# Fitting a nanobody to an acetyltransferase surface

How can one binder satisfy greasy side chains, exposed backbone and charges of both signs? That is the problem posed by this site on a GCN5-related N-acetyl transferase from Bifidobacterium. Nonpolar patches need a close fit, while buried polar groups need partners to replace the water they lose.

Target sequence: MAVHLLAFDGNRAVATCRFYADPDHSDQPGRYVIARLAVLPDAQGRGIGSQLLADAERRIAHSGGTIAAVHSENDHYKFYERRGYQLTDELYDDGRHGWLIKALI

Starting nanobody: QVQLVETGGGLVQPGGSLKLSCAASGSTSGIYEMGWYRQAPGKQRELVATMTSGGSTHSEDSVKGRFTISRDNAKNTVYLQMNSLKPEDTAVYYCNAIVRGPVSKLYWGQGTQVTVSS

A model of the two together, with the target as the first chain:
């Protein structure tokens, strides 16, 4: 069951994401996927994506989650790495995309 | 870079049906997902249904079994078939798209009004 989040600036819906328990990594209990993090083009560069990512992480932790996972293209790894994610060995398509994870405290 | 145009809204009686369309144009090859949201007067915009580029769909519980998301063969138009409409379905319906980028880009259409009233 996915939880869908919207971020607002006034009445504008400026960002979205969703999170759900990871059905494909049952050997890692407490692992949640954060997916579909997206920000309006004219709202990018203002930290909104980072704020919504952090909100999803907090909500996962409050639900008992211990690991947040994102599936990212390789030119986006630095965005997540700066926010405490670590690239895993689960790489696909000659390393063009893969999973990054963050331990939640 | 992506434009979304919704059509198909209107006035309908309870129990009736409408089919909404959302046509995407511009740089559409990078779209990961399209979806339908709605916003009733005085309420926040909420998710209704989504479809991924791979064809997987989701519908929220409040509309499950009544609303169906689908798309055309070219995969640049999504539809929302709305059956068994109720007054509480009255809202502006917005299409969105999520497009690949360094941070994924979110696009909205301008919305189409659906009014369910006798």
């Amino acid at each position: 069951m996915a939880v869908h989040l919207l971020a607002f600036d006034g009445n504008r819906a400026v960002a979205t994401c969703r999170f759900y328990a990871d059905p494909d990594h049952s050997d890692q209990p407490g692992r949640y996927v954060i997916a579909r993090l997206a920000v309006l083009p004219d709202a990018q560069g203002r930290g909104i994506g980072s704020q919504l990512l952090a909100d999803a992480e907090r909500r996962i932790a409050h639900s008992g989650g211990t690991i947040a996972a994102v599936h990212s293209e390789n030119d986006h790894y630095k965005f997540y790495e700066r926010r405490g994610y670590q690239l895993t060995d689960e790489l696909y398509d000659d390393g063009r995309h893969g999973w990054l994870i963050k331990a939640l405290i | 870079q992506v434009q979304l145009v919704e059509t198909g809204g209107g006035l309908v009686q309870p129990g009736g049906s409408l089919k909404l369309s959302c046509a995407a144009s511009g740089s559409t090859s990078g779209i990961y997902e399209m979806g339908w949201y709605r916003q009733a007067p005085g309420k926040q915009r909420e998710l209704v249904a989504t479809m991924t580029s791979g064809g997987s769909t989701h519908s929220e519980d409040s509309v499950k079994g009544r609303f169906t998301i689908s798309r055309d063969n070219a995969k640049n138009t999504v539809y929302l078939q709305m059956n068994s409409l109720k007054p509480e379905d009255t809202a502006v319906y917005y299409c969105n798209a999520i497009v690949r980028g360094p941070v994924s880009k979110l696009y909205w259409g301008q919305g189409t009004q659906v009014t369910v009233s006798s």

All structures and outcomes here come from computation and have not been verified by measurement. Numbering runs sequentially along each chain, without an antibody scheme.

The nanobody meets the target mainly through its CDR3 loop, helped by CDR1 and the framework. Each candidate is built on the running best and compared with it, and its substitutions, all in the binder, carry forward only if it takes over.

## 1. Does Y32G+I98L+P102G do anything to binding at all?

Prediction: Yes, it weakens it greatly. In the starting binder, I98 rests against target R36 and A38, the P102 backbone hydrogen-bonds to target H76, and CDR1's Y32 has no lasting contact. The candidate has no reliable placement. Glycines add flexibility and leucine branches differently from isoleucine, but their effects cannot be separated.

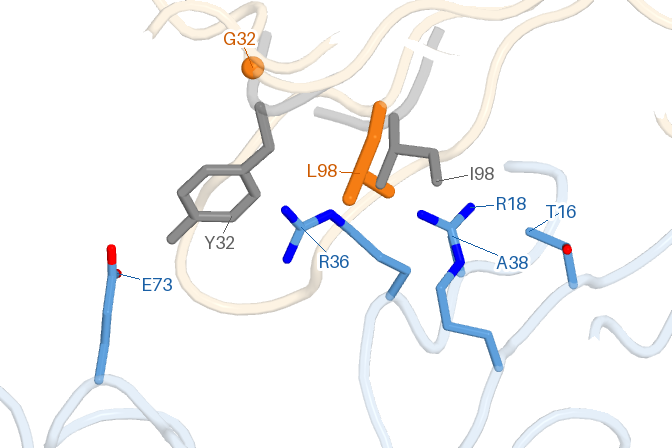
I98L and Y32G overlaid on the earlier pose near target R18, R36 and A38, with old side chains gray, new ones orange and target residues blue. Throughout, dashed lines are the polar contacts of just the one model drawn; the text goes by what most predictions agree on, which may be fewer bonds.

## 2. Does I98W+G101H+L106A make this binder stickier to the target?

Prediction: No, far less sticky. Binder L106 nestles among target A15, T16, A38, V39 and L40, and the G101 backbone bonds to target H76. The new binding position is uncertain. Alanine may leave the L106 patch underfilled, while tryptophan and histidine may crowd the loop.

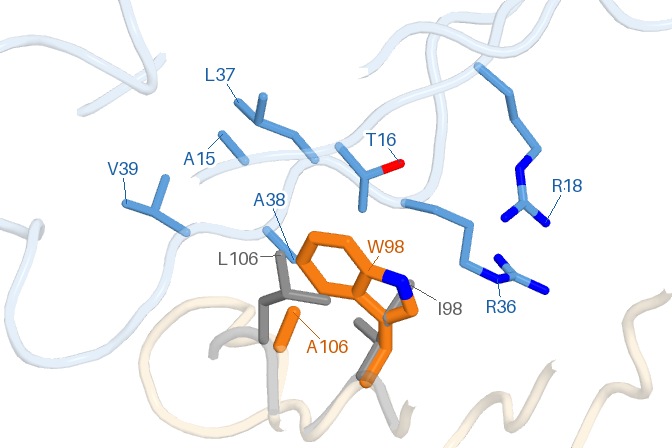
L106A and I98W overlaid on the earlier pose beside target A15, T16, R36 and A38.

## 3. Does V103I weaken binding?

Prediction: No, it strengthens it. Like valine, CDR3's new isoleucine touches target Q44 and F79 and keeps a backbone hydrogen bond to that glutamine. It also reaches target V39, so the extra carbon probably fills nonpolar space. Although the binder's own framework Q44 loses contact with target F8, this becomes the running best.

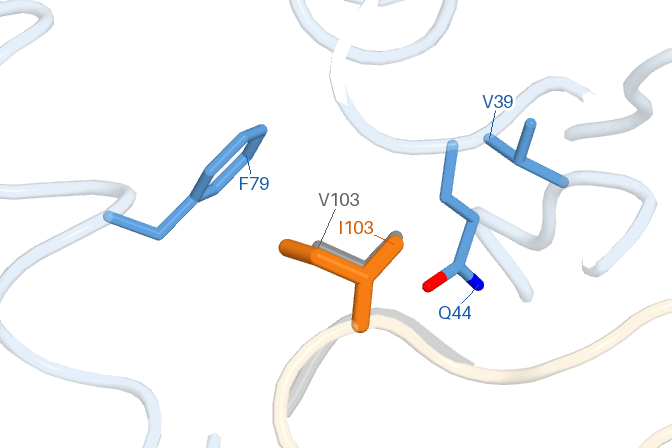
V103I beside target V39, Q44 and F79.

## 4. What verdict would you give G101P+P102L+L106N for binding the target?

Prediction: Unfavourable; binding falls sharply. Binder G101 and P102 both offer backbone to target H76, but the candidate finds no convincing pose. Proline at 101 restricts the backbone and removes its NH, while asparagine brings a polar amide to the greasy L106 patch. Either could contribute.

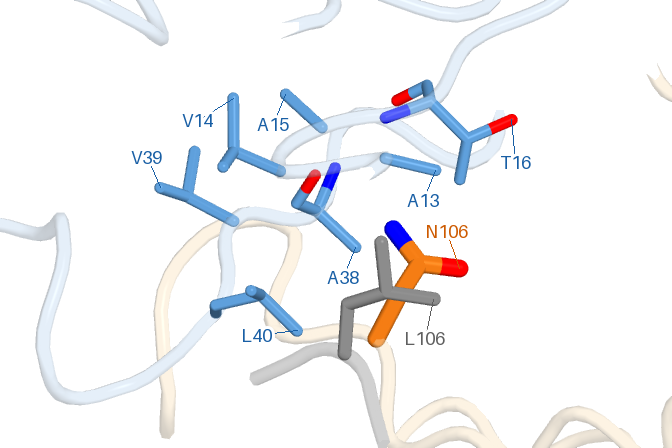
L106N overlaid on the earlier pose near target A15, T16, A38 and L40.

## 5. Does P102T do anything to binding at all?

Prediction: Yes, it weakens it. Threonine keeps the backbone hydrogen bond that this CDR3 proline makes to target H76, so the contacts do not explain the loss. Its branched side chain may suit the local loop shape poorly.

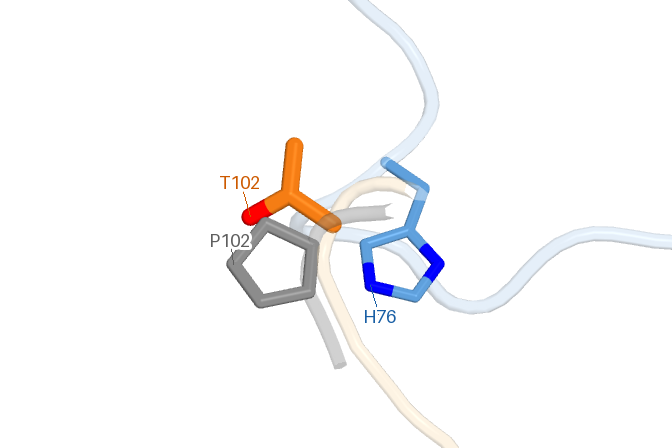
P102T beside target H76.

## 6. Does T52I+S104A+L106M make this binder stickier to the target?

Prediction: No, much less sticky. CDR2 position 52 still only grazes target R36. Like serine, binder A104 touches target A38 and bonds through its backbone to target V39 and Q44. Binder M106 keeps its backbone bond but trades side-chain contact with target V39 for V14. Target H76 gains contact with binder I103 and loses its bond to G101. The loop may sit less well, though these modest shifts hardly explain so large a loss.

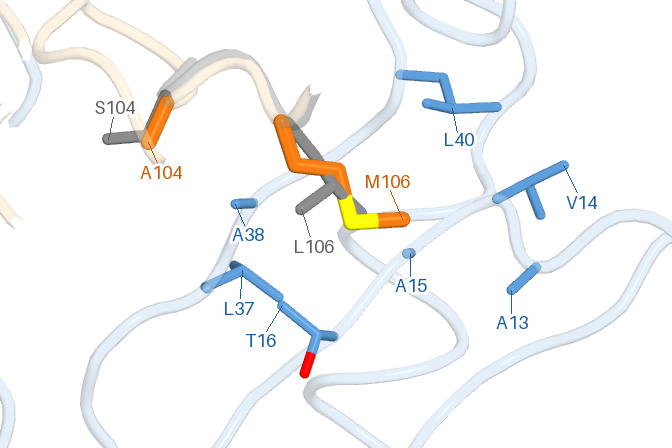
L106M and S104A near target V14, A15, A38 and L40.

## 7. Does G101N+K105G+Y107G weaken binding?

Prediction: Yes, it does, severely. Binder K105 and Y107 both lean on target P41, and glycines strip away those side chains. Asparagine also adds bulk where G101 approaches target H76. Lost cover over the proline is a plausible cause, but the new pose is too uncertain to tell.

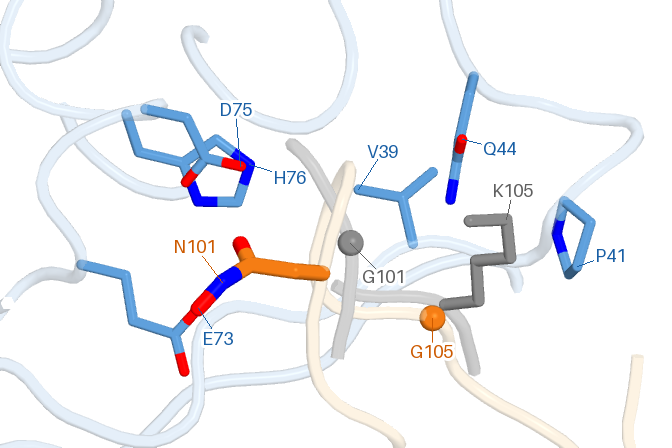
G101N and K105G near target P41, E73 and H76.

## 8. What verdict would you give E33L+I103T+S104D for binding the target?

Prediction: Unfavourable; binding drops steeply. CDR1's E33 forms salt bridges with target R18 and R36, which leucine cannot do. Threonine offers less nonpolar surface to target V39 and F79, and aspartate puts a charge beside target A38. No dependable pose remains to distinguish these possible costs.

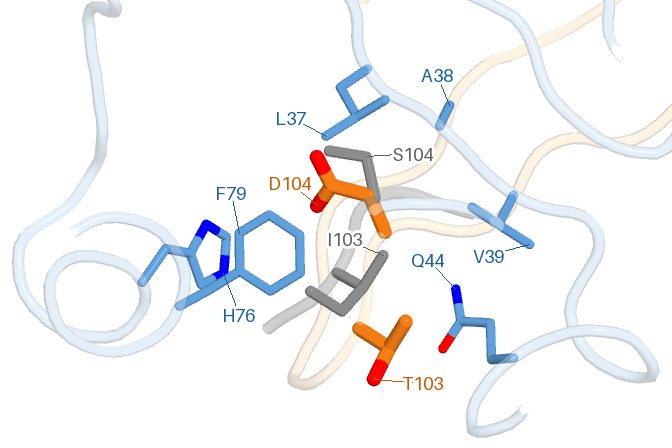
S104D and I103T overlaid on the earlier pose near target A38, V39, Q44 and F79.

## 9. Does R100W do anything to binding at all?

Prediction: Yes, it weakens it considerably. CDR3's R100 forms a salt bridge with target E73, whereas tryptophan lies against that glutamate and hydrogen-bonds to it. The large, rigid ring may be awkward in this polar spot, although the contacts alone do not account for the size of the drop.

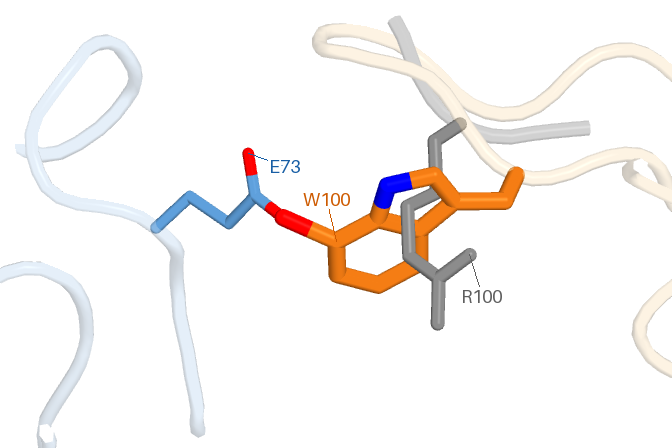
R100W beside target E73.

## 10. Does E33L+T50I+G101S make this binder stickier to the target?

Prediction: No, far less sticky. Binder E33 pairs with target R18 and R36, and CDR2's T50 brushes that same R18. Hydrocarbon side chains are probably poor company for these arginines. Serine may also disturb the loop near target H76, and without a trustworthy pose the blame stays shared.

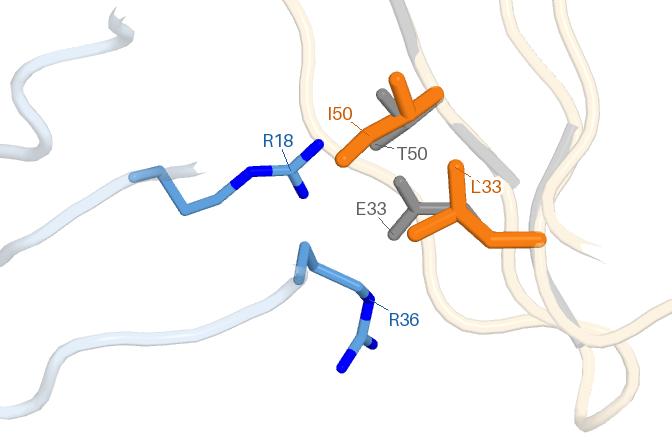
E33L and T50I overlaid on the earlier pose beside target R18 and R36.

## 11. Does Y32W+E33Q+L106S weaken binding?

Prediction: Yes, heavily. Binder Y32, which rests on target R36 in the running best, becomes bulkier. Glutamine keeps roughly the shape of E33 without its charge, and serine is small and polar for the patch around target A15 and L40. Any of these might explain why the candidate cannot be placed reliably.

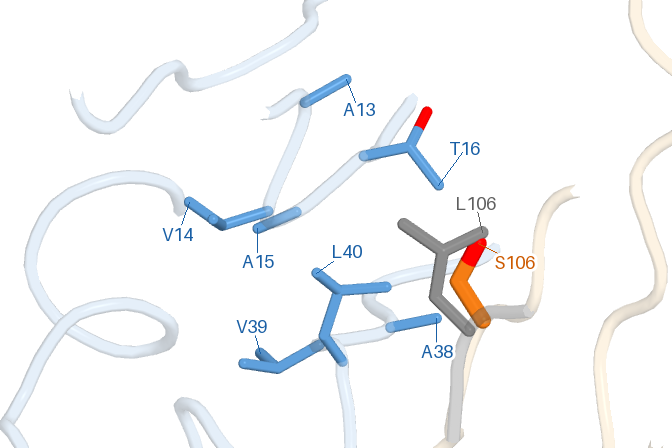
L106S overlaid on the earlier pose near target A15, T16, A38 and L40.

## 12. What verdict would you give P102T+L106V+Y107L for binding the target?

Prediction: Unfavourable; binding goes far down. The pose is unresolved, and P102T is already predicted to hurt alone. Valine may also fall short of target A15 and L40, while leucine replaces the flat ring that binder Y107 lays against target P41.

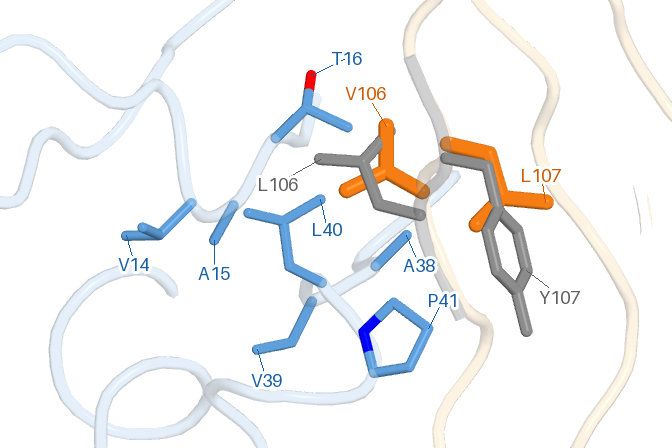
L106V and Y107L near target A15, A38, L40 and P41.

## 13. Does I98T+R100K+G101I do anything to binding at all?

Prediction: Yes, it weakens it greatly. Lysine retains the charge that binder R100 presents to target E73, yet no clear pose emerges. Threonine may cover target R36 and A38 less well than I98, and isoleucine may deny position 101 a backbone shape open to glycine.

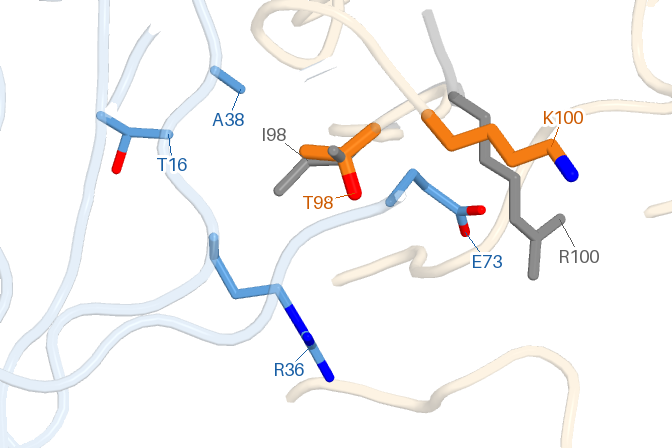
I98T and R100K near target R36, A38 and E73.

## 14. Does T52S+R100D+K105Y make this binder stickier to the target?

Prediction: Yes, stickier. Binder Y105 keeps lysine's contact with target P41 and adds target Q44, which binder I103 stops resting against. Position 52 still just skims target R36. Binder D100 gives up the salt bridge and sits near the like-charged target E73, so that ion pair appears dispensable. The tyrosine's broad ring may outweigh the repulsion, though it is not tested alone. All three substitutions enter the running best.

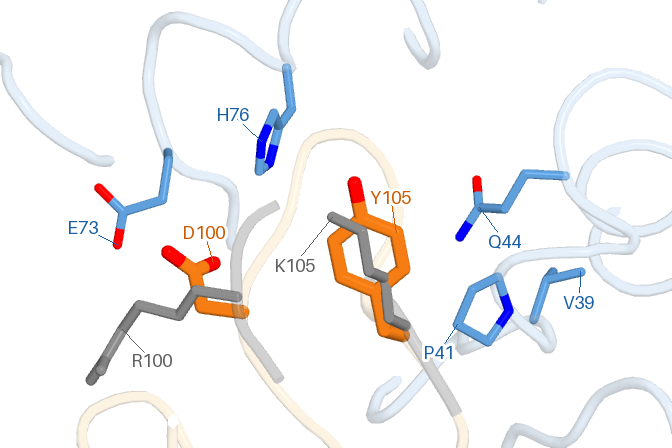
K105Y and R100D near target P41, Q44 and E73.

## 15. Does Y32D+H58Y+S104G weaken binding?

Prediction: No, binding looks about the same. Binder D32 turns a glancing contact with target R36 into a salt bridge, and CDR2's Y58 settles more fully against target H4. Binder G104 loses serine's contact with target A38 but adds a backbone bond to target L37, keeping those to V39 and Q44. The new contacts bring no clear gain, perhaps because burying polar groups has a price. The running best stands.

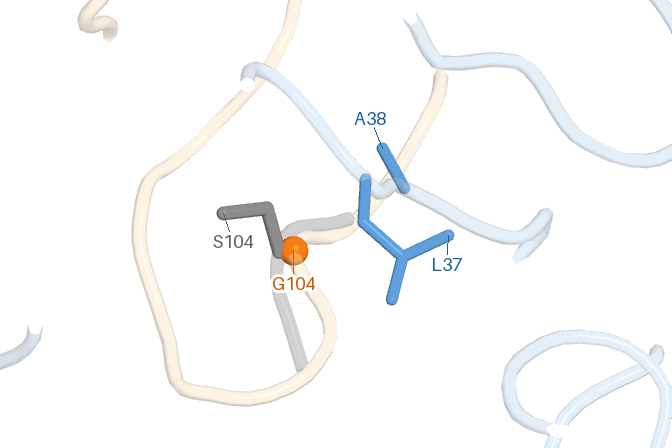
S104G beside target L37 and A38.

## 16. What verdict would you give S104L+Y105R+L106F for binding the target?

Prediction: Unfavourable; binding falls a long way. Binder S104 and L106 both pair backbone to backbone with target V39, and larger side chains could prise this stretch away. Arginine also replaces the ring over target P41 and Q44. With no credible pose, crowding remains an inference.

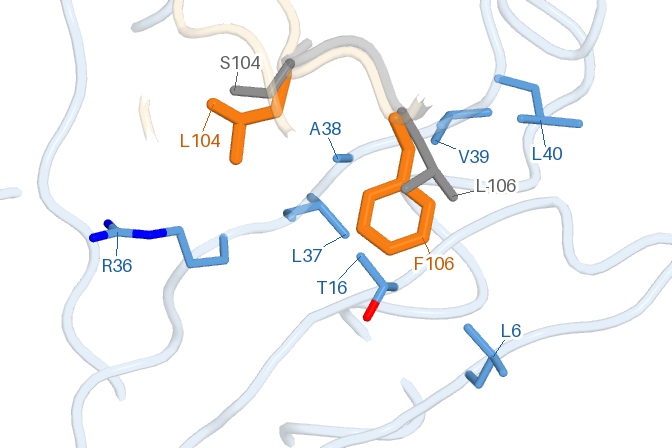
L106F and S104L overlaid on the earlier pose near target L37, A38, V39 and L40.

## 17. Does Y32D+P102G+S104G do anything to binding at all?

Prediction: Yes, it strengthens it. Binder position 102 leaves target H76 for a backbone bond to target Y80, and G104 again adds one to target L37. Binder D32 only grazes target R36, which now forms a salt bridge with binder D100. Binder G101 gains a backbone bond with target E73, and I103 reaches target H76.

The glycines probably let the loop settle closer. Y32D and S104G also appear in the neutral candidate 15, which points to P102G, though it may need its partners and H58Y is absent here. This becomes the running best.

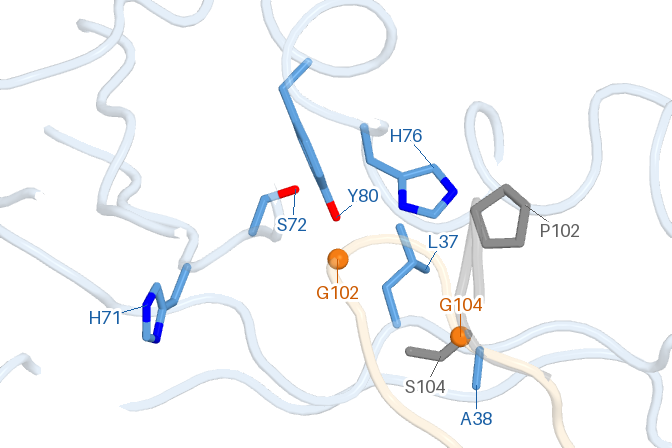
S104G and P102G near target L37, A38, H76 and Y80.

## 18. Does D32Y+G104A+Y105P make this binder stickier to the target?

Prediction: No, much less sticky. Tyrosine returns to a position that scarcely meets target R36. Alanine adds a methyl where binder G104 bonds to target L37, V39 and Q44, and proline replaces the aromatic ring over target P41 and Q44. Both could distort this closely paired backbone, but no reliable pose shows how.

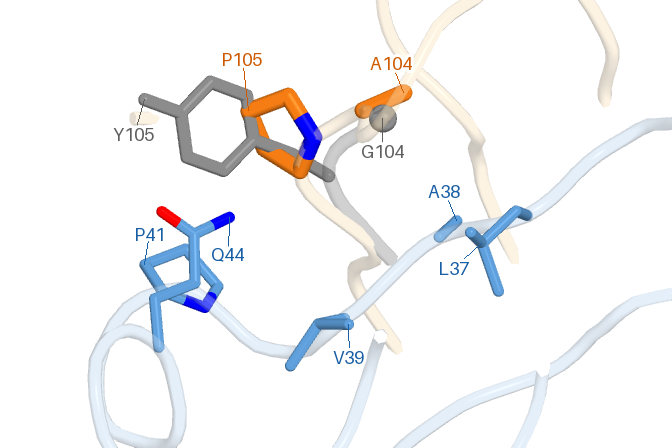
G104A and Y105P overlaid on the earlier pose near target L37, V39, P41 and Q44.

## The resulting design

Candidate 17 is the overall best, carrying Y32D+T52S+R100D+P102G+V103I+S104G+K105Y. It is predicted to bind far better than the start, with a confidently modelled interface.

Final sequence: QVQLVETGGGLVQPGGSLKLSCAASGSTSGIDEMGWYRQAPGKQRELVATMSSGGSTHSEDSVKGRFTISRDNAKNTVYLQMNSLKPEDTAVYYCNAIVDGGIGYLYWGQGTQVTVSS

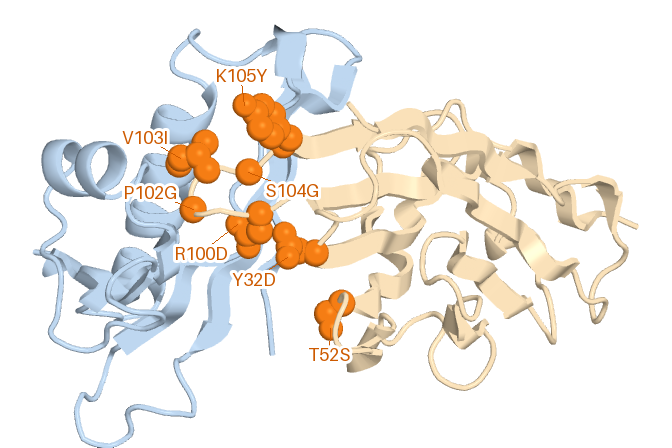
The final complex, with the target pale blue, the binder pale orange and side chains that differ from the start as orange spheres.

## What does this target want from a binder?

The predictions favour a CDR3 that lays its backbone close to the target. Glycines at binder positions 101, 102 and 104 bond to target E73, H76, Y80, L37, V39 and Q44.

Around them, they favour well-fitted nonpolar side chains. Binder I103, the only gain shown by a lone substitution, ends up among target L37, H76, F79 and Y80. Binder L106 covers the patch around target A15, A38 and L40, I98 meets target R36 and A38, and tyrosines at 105 and 107 flank target P41. Framework Y37, R45, L47 and W108, never varied, cover target H4, L6 and A13.

The target's arginines appear to suit acids, with binder E33 pairing with R18 and R36, and D100 with R36.

In the binder, the predictions argue against tryptophan at 100 and threonine at 102, each harmful alone. They also discourage neutralising E33, replacing I98, G101, L106 or Y107, and putting bulk or charge at 104, although that evidence comes entirely from combined substitutions.